Designing a minibinder against a Naasia lichenicola oxidoreductase

The target, a nitroreductase family deazaflavin-dependent oxidoreductase from Naasia lichenicola: MDATDDGQPDQLQFNAQVIEQFRAGGEVQGLHRERLVLLTTTGRRSGEQITAPMMFHLDGGVPVVIASNMGALAHPGWFLNLEADPEVTVELPDKAYRSRAVVLDGAEYDRVWADVTRDSPFFLEHQAQTPRRIPLVSLPAL

The starting minibinder, 67 residues long: MLKLKSGKEIRVIKGDDKEYFLINGNILTYINLKTKKIERYKLTKKEFKEAIEFLEKKFGKKKIFIQ

Predicted structure:
């Protein structure tokens, strides 16, 4: 579930459960904990803090998140939020930190996209389903 | 095919290395990159837990992803 202000109730409930279990430090049942990050952005309309669980890729030790939105035409809400306000909170399994999110472009985008799609080839199908270029967002520590 | 206790069936063809299972909230998506088949299943909490446990045992955690 992305960090949408108008998310579907069932998906919001599932994400809330994942967030609670992740923050408690125990198992997040059925999920690959070591590949999970919680990204907290500022809602571009509400101004409220919105947390979304998602997978991440490591590029040189820096987390990168992929705004594929399952190949949908629209960007996920969390991406729109961080475009409006790039200061975000990142919660990894073992640490949490503040980041100023960096939307990748150019050769850096191409390099990281190649790595991401090598590890997670289904992103190629997501990209094929939409005319928008799927954003890659680096989350370096401040 | 995985048949859940509820009777719902989830596509599992034969463990091709091009099969992936994606999680987005309560929706489980099967995707096969070779055949281009995509199927989506809206699952209850009970069905979700059952499905993920089976898929992890059969295919390992590397085939299951969170979107």
């Amino acid at each position: 579930m992305d960090a949408t202000d108008d998310g579907q109730p069932d998906q919001l409930q599932f994400n809330a459960q994942v967030i609670e279990q992740f923050r408690a430090g125990g198992e997040v049942q059925g999920l690959h904990r070591e590949r999970l990050v919680l990204l907290t952005t500022t809602g571009r309309r509400s101004g409220e803090q919105i947390t979304a669980p998602m997978m991440f890729h490591l590029d040189g030790g820096v987390p990168v998140v992929i705004a594929s939105n399952m190949g949908a035409l629209a960007h996920p809400g969390w991406f729109l939020n961080l475009e409006a306000d790039p200061e975000v909170t990142v919660e990894l399994p073992d640490k949490a930190y503040r980041s100023r999110a960096v939307v990748l472009d150019g050769a850096e985008y191409d390099r990281v996209w190649a790595d991401v799609t090598r590890d997670s080839p289904f992103f190629l199908e997501h990209q094929a389903q939409t005319p928008r270029r799927i954003p890659l967002v680096s989350l370096p520590a401040l | 095919m995985l048949k859940l206790k509820s009777g719902k069936e989830i596509r599992v063809i034969k463990g091709d290395d091009k099969e992936y299972f994606l999680i987005n909230g309560n929706i489980l998506t099967y995707i096969n990159l070779k055949t281009k088949k995509i199927e989506r299943y809206k699952l209850t909490k009970k069905e979700f837990k059952e499905a993920i446990e089976f898929l992890e045992k059969k295919f390992g955690k590397k085939k299951i992803f969170i979107q």

The target site comprises helical residues D10, Q11, Q13, F14, N15, V18, P121, F122, F123, E125, H126 and Q129; strand residues L36, P53, M54, M55 and I66; and loop residues E27, Q29, G30, L31, H32, R35, S68, N69 and M70. Every structure and binding verdict here comes from computation, not experiment.

Each variant edits the current lead, the best binder so far, and is compared with it. We begin from the starting design, which cannot be placed reliably on the target.

1. Where do binder edits L33→R, in a loop, and K49→E, in the helix, belong: stronger binder, weaker binder or no change? Result: a weaker binder, by prediction. Neither design has a dependable placement, so contacts cannot explain the difference. The starting design remains the current lead.

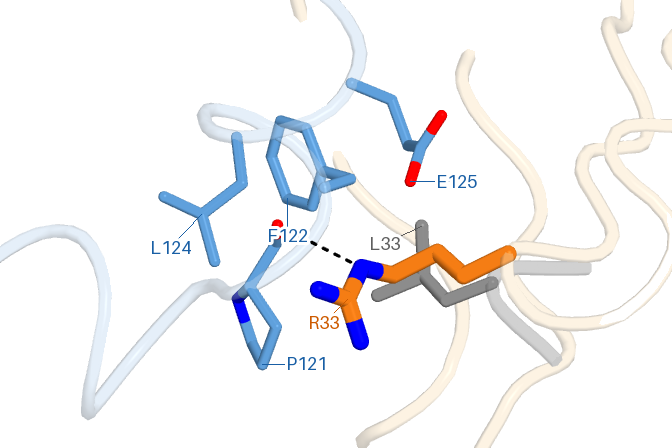
Binder edit L33→R with target P121, F122, L124 and E125; close-ups show old side chains gray, new ones orange and target residues blue. Dashes in these pictures mark polar contacts in a single prediction; a bond that most other predictions lack is treated as absent in the text.

2. If we swap in T29→S, in strand 4, and I66→M, in strand 6, does the binder hold on any differently? Result: yes, it is predicted to hold far better, and both edits are kept. A defined complex appears. Binder M66 nestles against target V18, L36, P53 and M54, pairing its backbone with target M55, while binder S29 only grazes target M70. Flexible, unbranched methionine plausibly suits this hydrophobic pocket, though neither edit is tested alone.

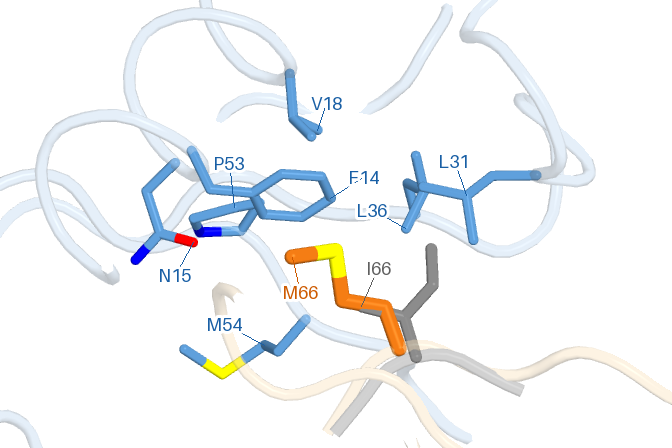
Binder edit I66→M with target F14, N15, V18, L31, L36, P53 and M54.

3. Could you say whether the loop edit G25→P, with S29→I and M66→F, is favourable? Result: strongly unfavourable in the model, so it is dropped. The binder loses its reliable placement, and with it the pocket contacts of M66. A rigid ring may fit there poorly, but proline's backbone restriction or a branched residue at binder position 29 could also be responsible.

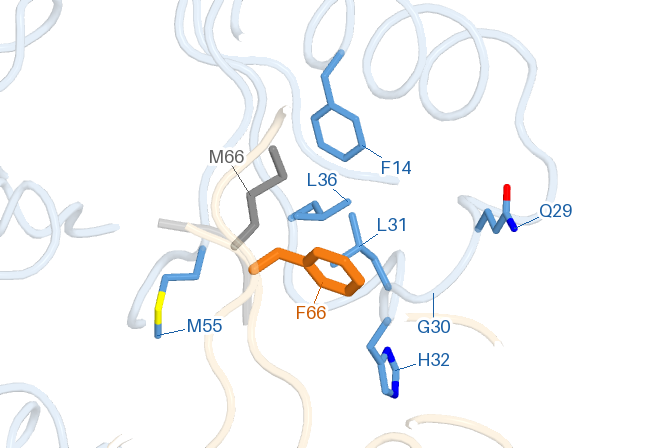
Binder edit M66→F, the variant laid onto the earlier design's pose, with target F14, L31, L36 and M55.

4. Consider I31→T, in strand 4, and I52→Y, in the helix. Do they raise, lower or preserve binding? Result: they lower predicted binding and are set aside. Binder T31 keeps isoleucine's contact with target F122 and adds E125. Binder Y52 still meets target G30 and gains a hydrogen bond to the backbone of target Q29. Elsewhere, contacts with target P121, L31 and R35 are lost, perhaps outweighing these gains.

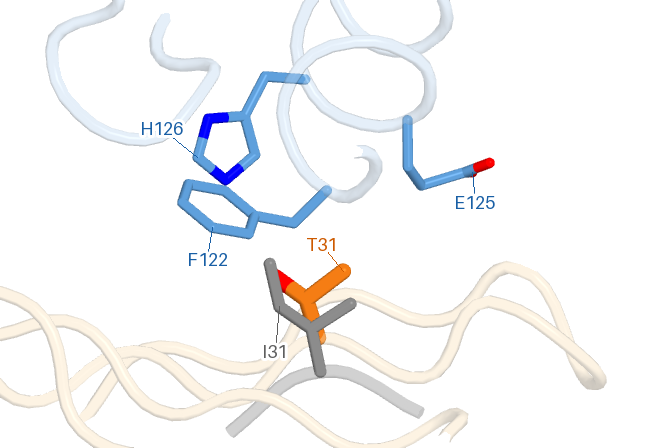
Binder edit I31→T with target F122, E125 and H126.

5. Is L33→R, paired with the helix edit E56→M, bad news for binding? Result: yes, the prediction is worse, and the current lead stands. Binder L33 lies against target P121 and F122; arginine exchanges that for a salt bridge with target E125. Binder M56 sits closer against target G30, but binder Y20 and I31 also leave target P121 and F122. An exposed charge pair probably repays little of this lost hydrophobic cover.

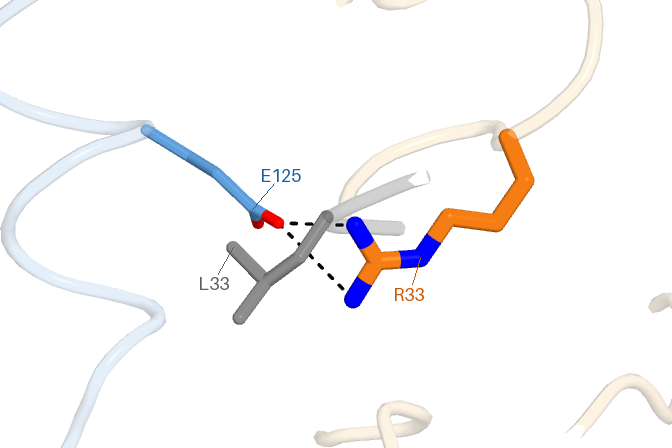
Binder edit L33→R, the old binder laid onto the new pose, with target E125.

6. Can you tell me whether L22→R, in strand 3, with K49→E and M66→I, improves or worsens binding? Result: it greatly worsens predicted binding and is discarded. No trustworthy complex remains. In the current lead, binder L22 rests on target M70 and F122, binder K49 meets target Q29, and M66 occupies the pocket. Either a charge on the hydrophobic patch or the return of branched isoleucine could account for this.

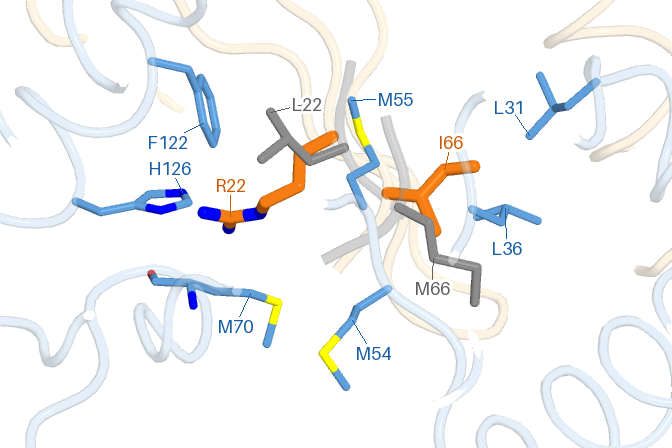
Binder edits M66→I and L22→R with target L36, M54, M55, M70 and F122.

7. How would you sort the helix edit E53→R with the loop edit K62→R: stronger, weaker or unchanged? Result: essentially unchanged in the prediction, so the current lead stays. Binder position 53 goes from brushing target Q29 to making no persistent contact. Binder R62 skims target H32 and R35, without the backbone hydrogen bond that K62 makes to R35. Neither position appears to contribute much here.

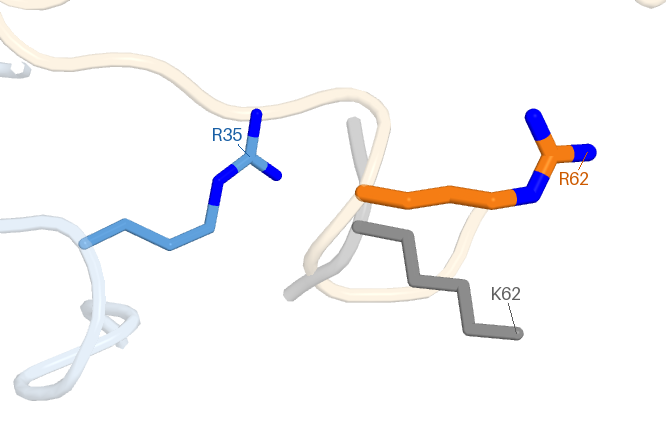
Binder edit K62→R with target R35.

8. With N24→D in strand 3 and K61→R in a loop, does the binder's hold change? Result: yes, its modelled hold weakens, and neither edit is kept. Binder position 24 touches target M70 either way. Binder K61 forms a salt bridge with target E27 and lies along L31 and H32, whereas arginine instead hydrogen-bonds to the L31 backbone. Keeping the charge does not keep the contacts, perhaps because arginine's broad tip sits differently.

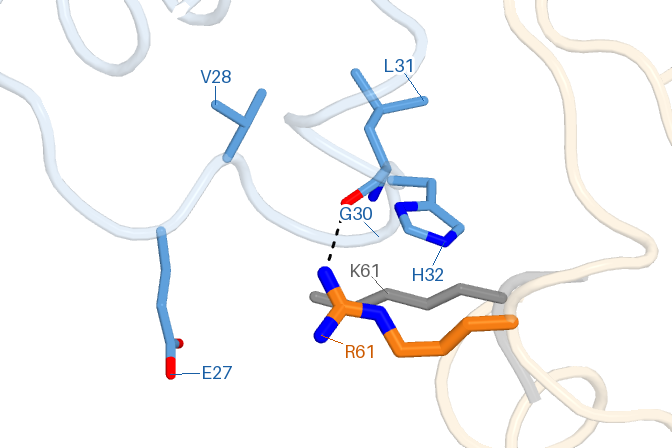
Binder edit K61→R with target E27, G30, L31 and H32.

9. Would you call L22→F with E56→A a favourable change? Result: yes, favourable by prediction, and this variant becomes the current lead. Binder F22 retains leucine's contacts with target M70 and F122 and extends to H126, while position 56 still only skirts target G30. Nearby contacts shift, with binder I27 reaching target M70 and binder I31 leaving F122. The larger ring covering more of this patch is the likeliest explanation, though it is not isolated.

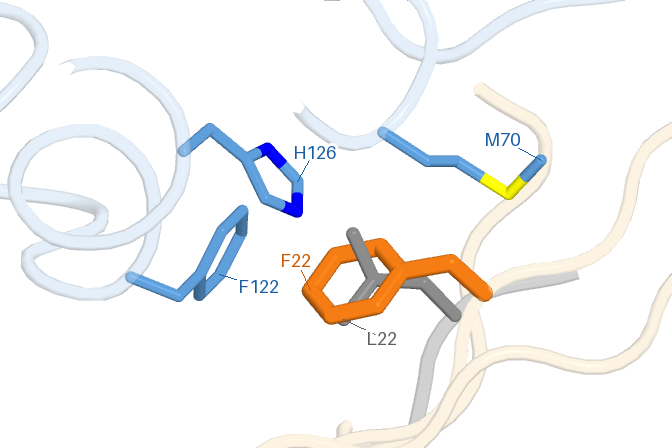
Binder edit L22→F with target M70, F122 and H126.

10. Take I23→Y in strand 3, S29→Q, and F48→L in the helix. Is binding raised, lowered or preserved? Result: raised, in the model, and all three edits carry forward. Where serine simply touches target M70, the longer binder Q29 also hydrogen-bonds to its backbone and to target H126. Binder position 23 moves from target F14 to L31, while binder L48, unlike the phenylalanine it replaces, settles against F14, as does binder K45. These edits share the credit.

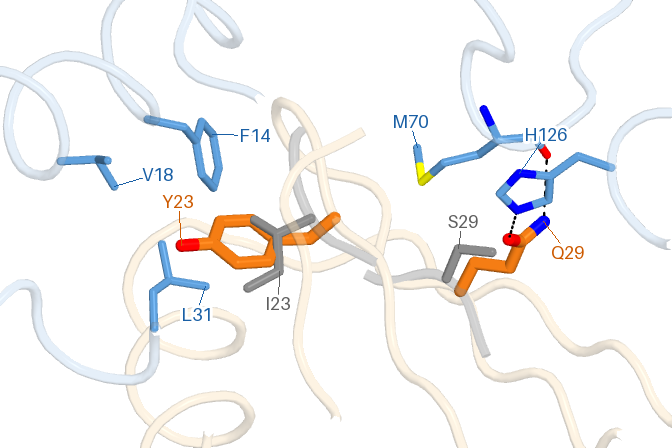
Binder edits I23→Y and S29→Q with target F14, V18, L31, M70 and H126.

11. Does Q29→S with K49→V spell bad news? Result: yes, predicted binding falls, so the current lead is retained. Binder S29 loses the hydrogen bonds to target M70 and H126, presumably being too short. Binder V49 gives up only a faint contact with target Q29. That points to the binder's glutamine as the more important loss.

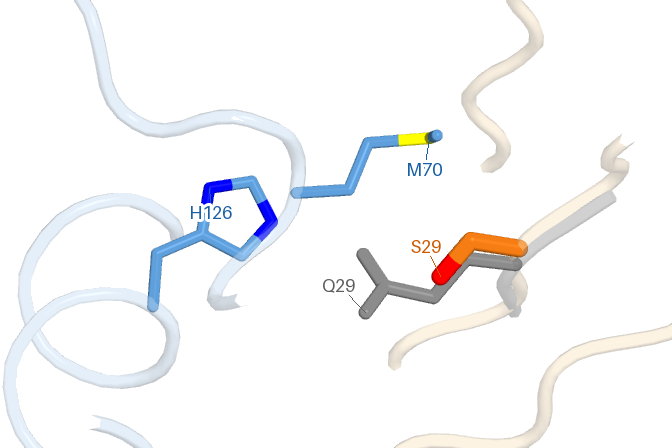
Binder edit Q29→S with target M70 and H126.

12. Do F22→A and Q67→K, at the binder's C-terminus, improve or worsen binding? Result: they worsen it sharply in the prediction and are dropped. Binder A22 abandons target F122 and H126 and scarcely reaches M70. Binder K67 keeps glutamine's contacts with target M55, M70, F123 and the I66 backbone, but loses the hydrogen bond to S68. Both the missing ring and the missing amide may matter.

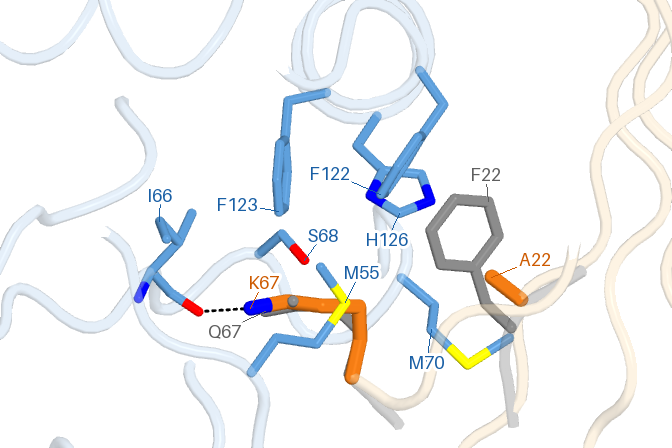
Binder edits Q67→K and F22→A with target M55, I66, S68, M70, F122, F123 and H126.

13. Which bin takes N24→L, the loop edit N26→L and the strand 5 edit K36→Y: stronger, weaker or no change? Result: much weaker, as computed, and none is kept. Binder L24 leans more fully on target M70, but position 26 shifts from target F14 to acidic D10, a poor partner for leucine. Binder Y36 touches target E125 without lysine's salt bridge. Binder Q67 also slips from target M55, S68 and F123, suggesting a wider disturbance.

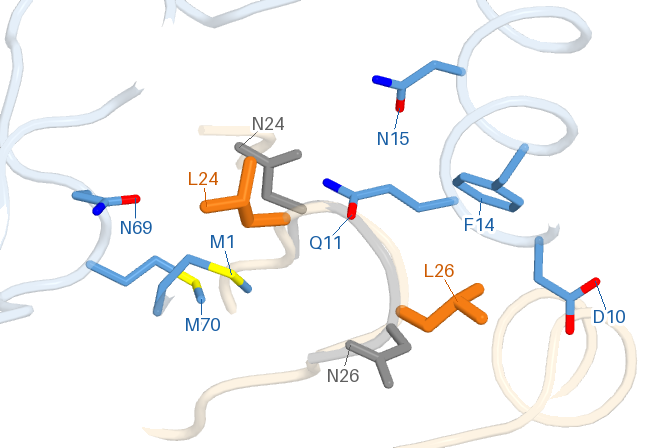
Binder edits N24→L and N26→L with target D10, Q11, F14, N15 and M70.

14. If we introduce N26→E and, in strand 6, F65→H, does the grip differ? Result: yes, it is expected to loosen, and the current lead stays. Binder position 26 trades target F14 for Q11. Binder F65 lies against target R35, M55 and F122, while histidine keeps only M55 and F122. A smaller, more polar ring probably covers this surface less well, although the glutamate may contribute.

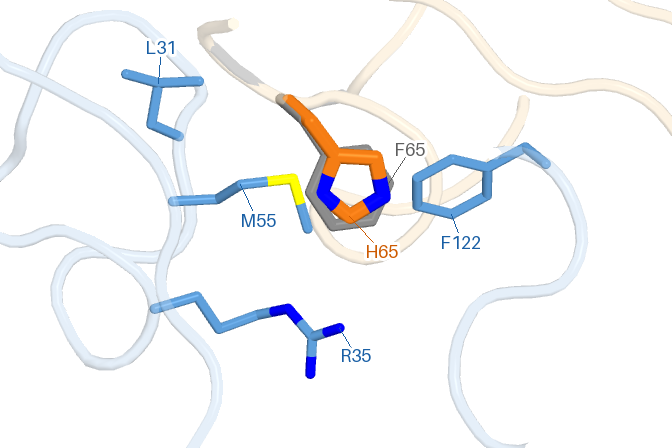
Binder edit F65→H with target L31, R35, M55 and F122.

15. Is I31→R, with R40→L in strand 5, favourable? Result: no, the model finds it highly unfavourable, and it is set aside. Binder R31 keeps isoleucine's contact with target E125 and adds a hydrogen bond to H126. Binder R40 donates a hydrogen bond to the backbone of target M70, which leucine's side chain cannot do, and L40 finds no lasting contact. The new bond seems not to replace the old.

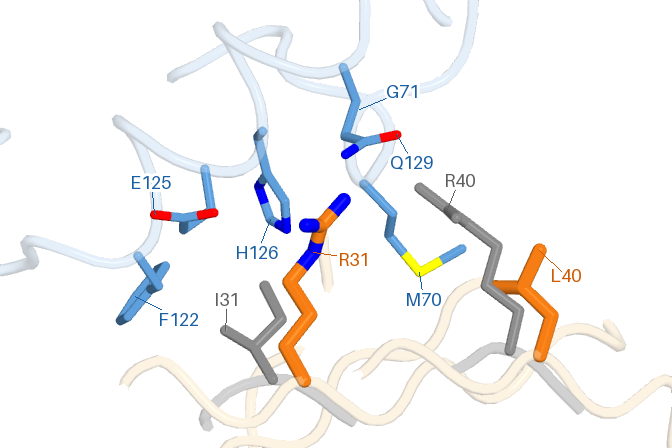
Binder edits I31→R and R40→L with target M70, F122, E125 and H126.

16. Consider K61→R with the strand 6 edits I64→T and F65→T. Does binding rise, fall or hold? Result: predicted binding falls steeply, and the edits are discarded. Binder R61 loses target G30, and binder T64 exchanges a contact with target L31 for a hydrogen bond to the G30 backbone. Binder T65 leaves target R35 and F122 and hardly reaches M55. Binder R40 also loses its hydrogen bond. Small polar residues probably leave this hydrophobic surface poorly covered.

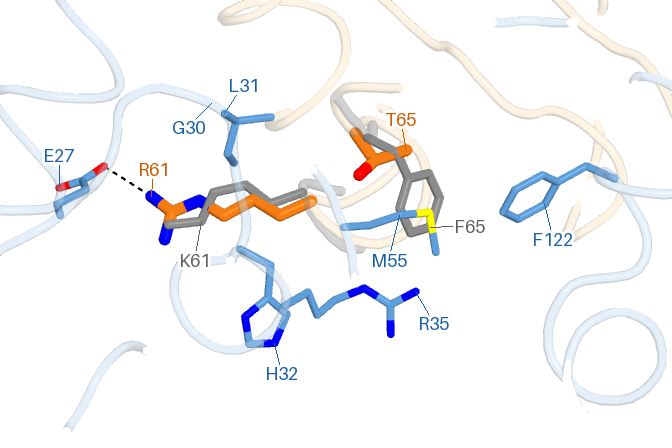
Binder edits K61→R and F65→T with target G30, L31, H32, R35, M55 and F122.

17. Are the helix edit K45→W and F65→W bad news? Result: yes, very bad news for predicted binding, so the current lead stands. Both tryptophans keep their predecessors' partners: target Q13 and F14 for binder W45, which adds D10, and target R35, M55 and F122 for binder W65. These contacts do not explain the drop. The bulk may displace neighbours, since binder R40, K61 and I64 lose their respective contacts with target M70, H32 and L31.

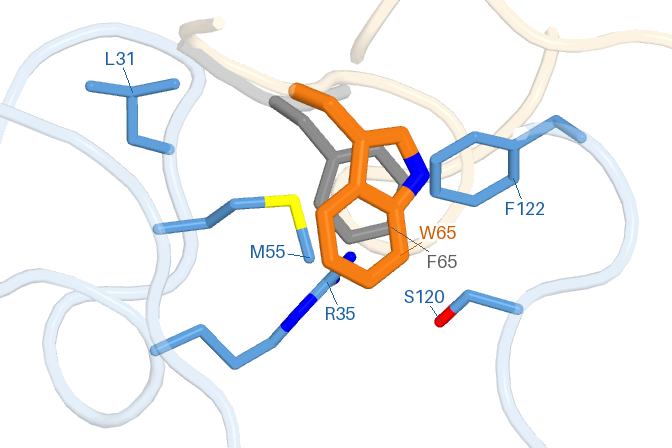
Binder edit F65→W with target L31, R35, M55, S120 and F122.

18. Can you tell whether Q29→I with L33→R improves or worsens binding? Result: it worsens the prediction greatly and is dropped. The binder can no longer be placed reliably. Isoleucine cannot make binder Q29's side-chain hydrogen bonds to target M70 and H126, and arginine replaces the leucine covering target P121 and F122. Both substitutions also appear in earlier weaker variants, but never alone.

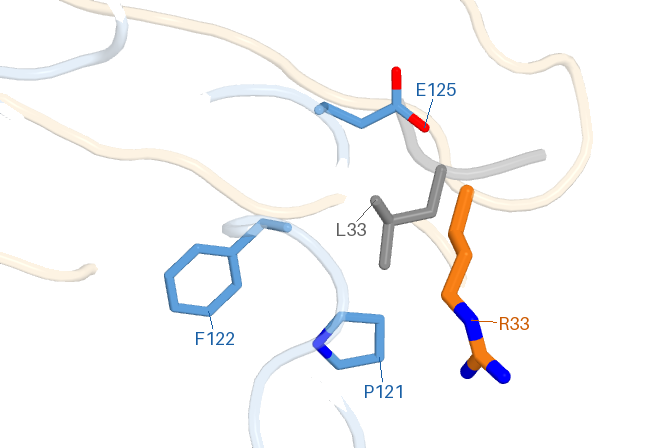
Binder edit L33→R with target P121, F122 and E125.

The best design overall is variant 10, with a confidently modelled interface and far better predicted binding than the start. It carries L22→F, I23→Y, T29→Q, F48→L, E56→A and I66→M.

Its sequence: MLKLKSGKEIRVIKGDDKEYFFYNGNILQYINLKTKKIERYKLTKKELKEAIEFLAKKFGKKKIFMQ

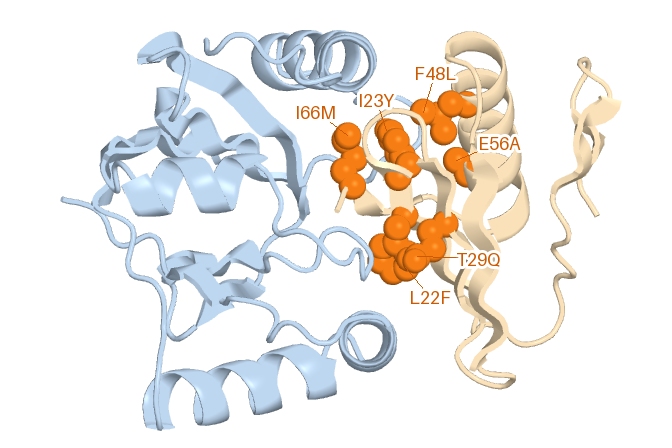
The final complex, target pale blue and binder pale orange, with side chains that differ from the start as orange spheres.

What does this target want? Since the edits come in groups, each preference is an inference. The predictions favour a hydrophobic anchor on binder strand 6: flexible methionine at 66, against target V18, L31, L36 and P53 and backbone-paired with M55, beside phenylalanine at 65. They also favour covering target F122 and its neighbours with an aromatic ring at binder position 22 and leucine at 33.

Around these, they favour polar side chains of suitable reach. Binder Q29 and R40 hydrogen-bond to the target M70 backbone, with Q29 also reaching H126. Binder Q67 bonds to target S68, binder K36 pairs with target E125, and binder K61 lies along target G30, L31 and H32.

The predictions disfavour isoleucine or phenylalanine at binder position 66; histidine, threonine or tryptophan at 65; alanine or arginine at 22; isoleucine at 29; and arginine at 33 or 61. Above all, they discourage trading established hydrophobic contacts for a new salt bridge or hydrogen bond.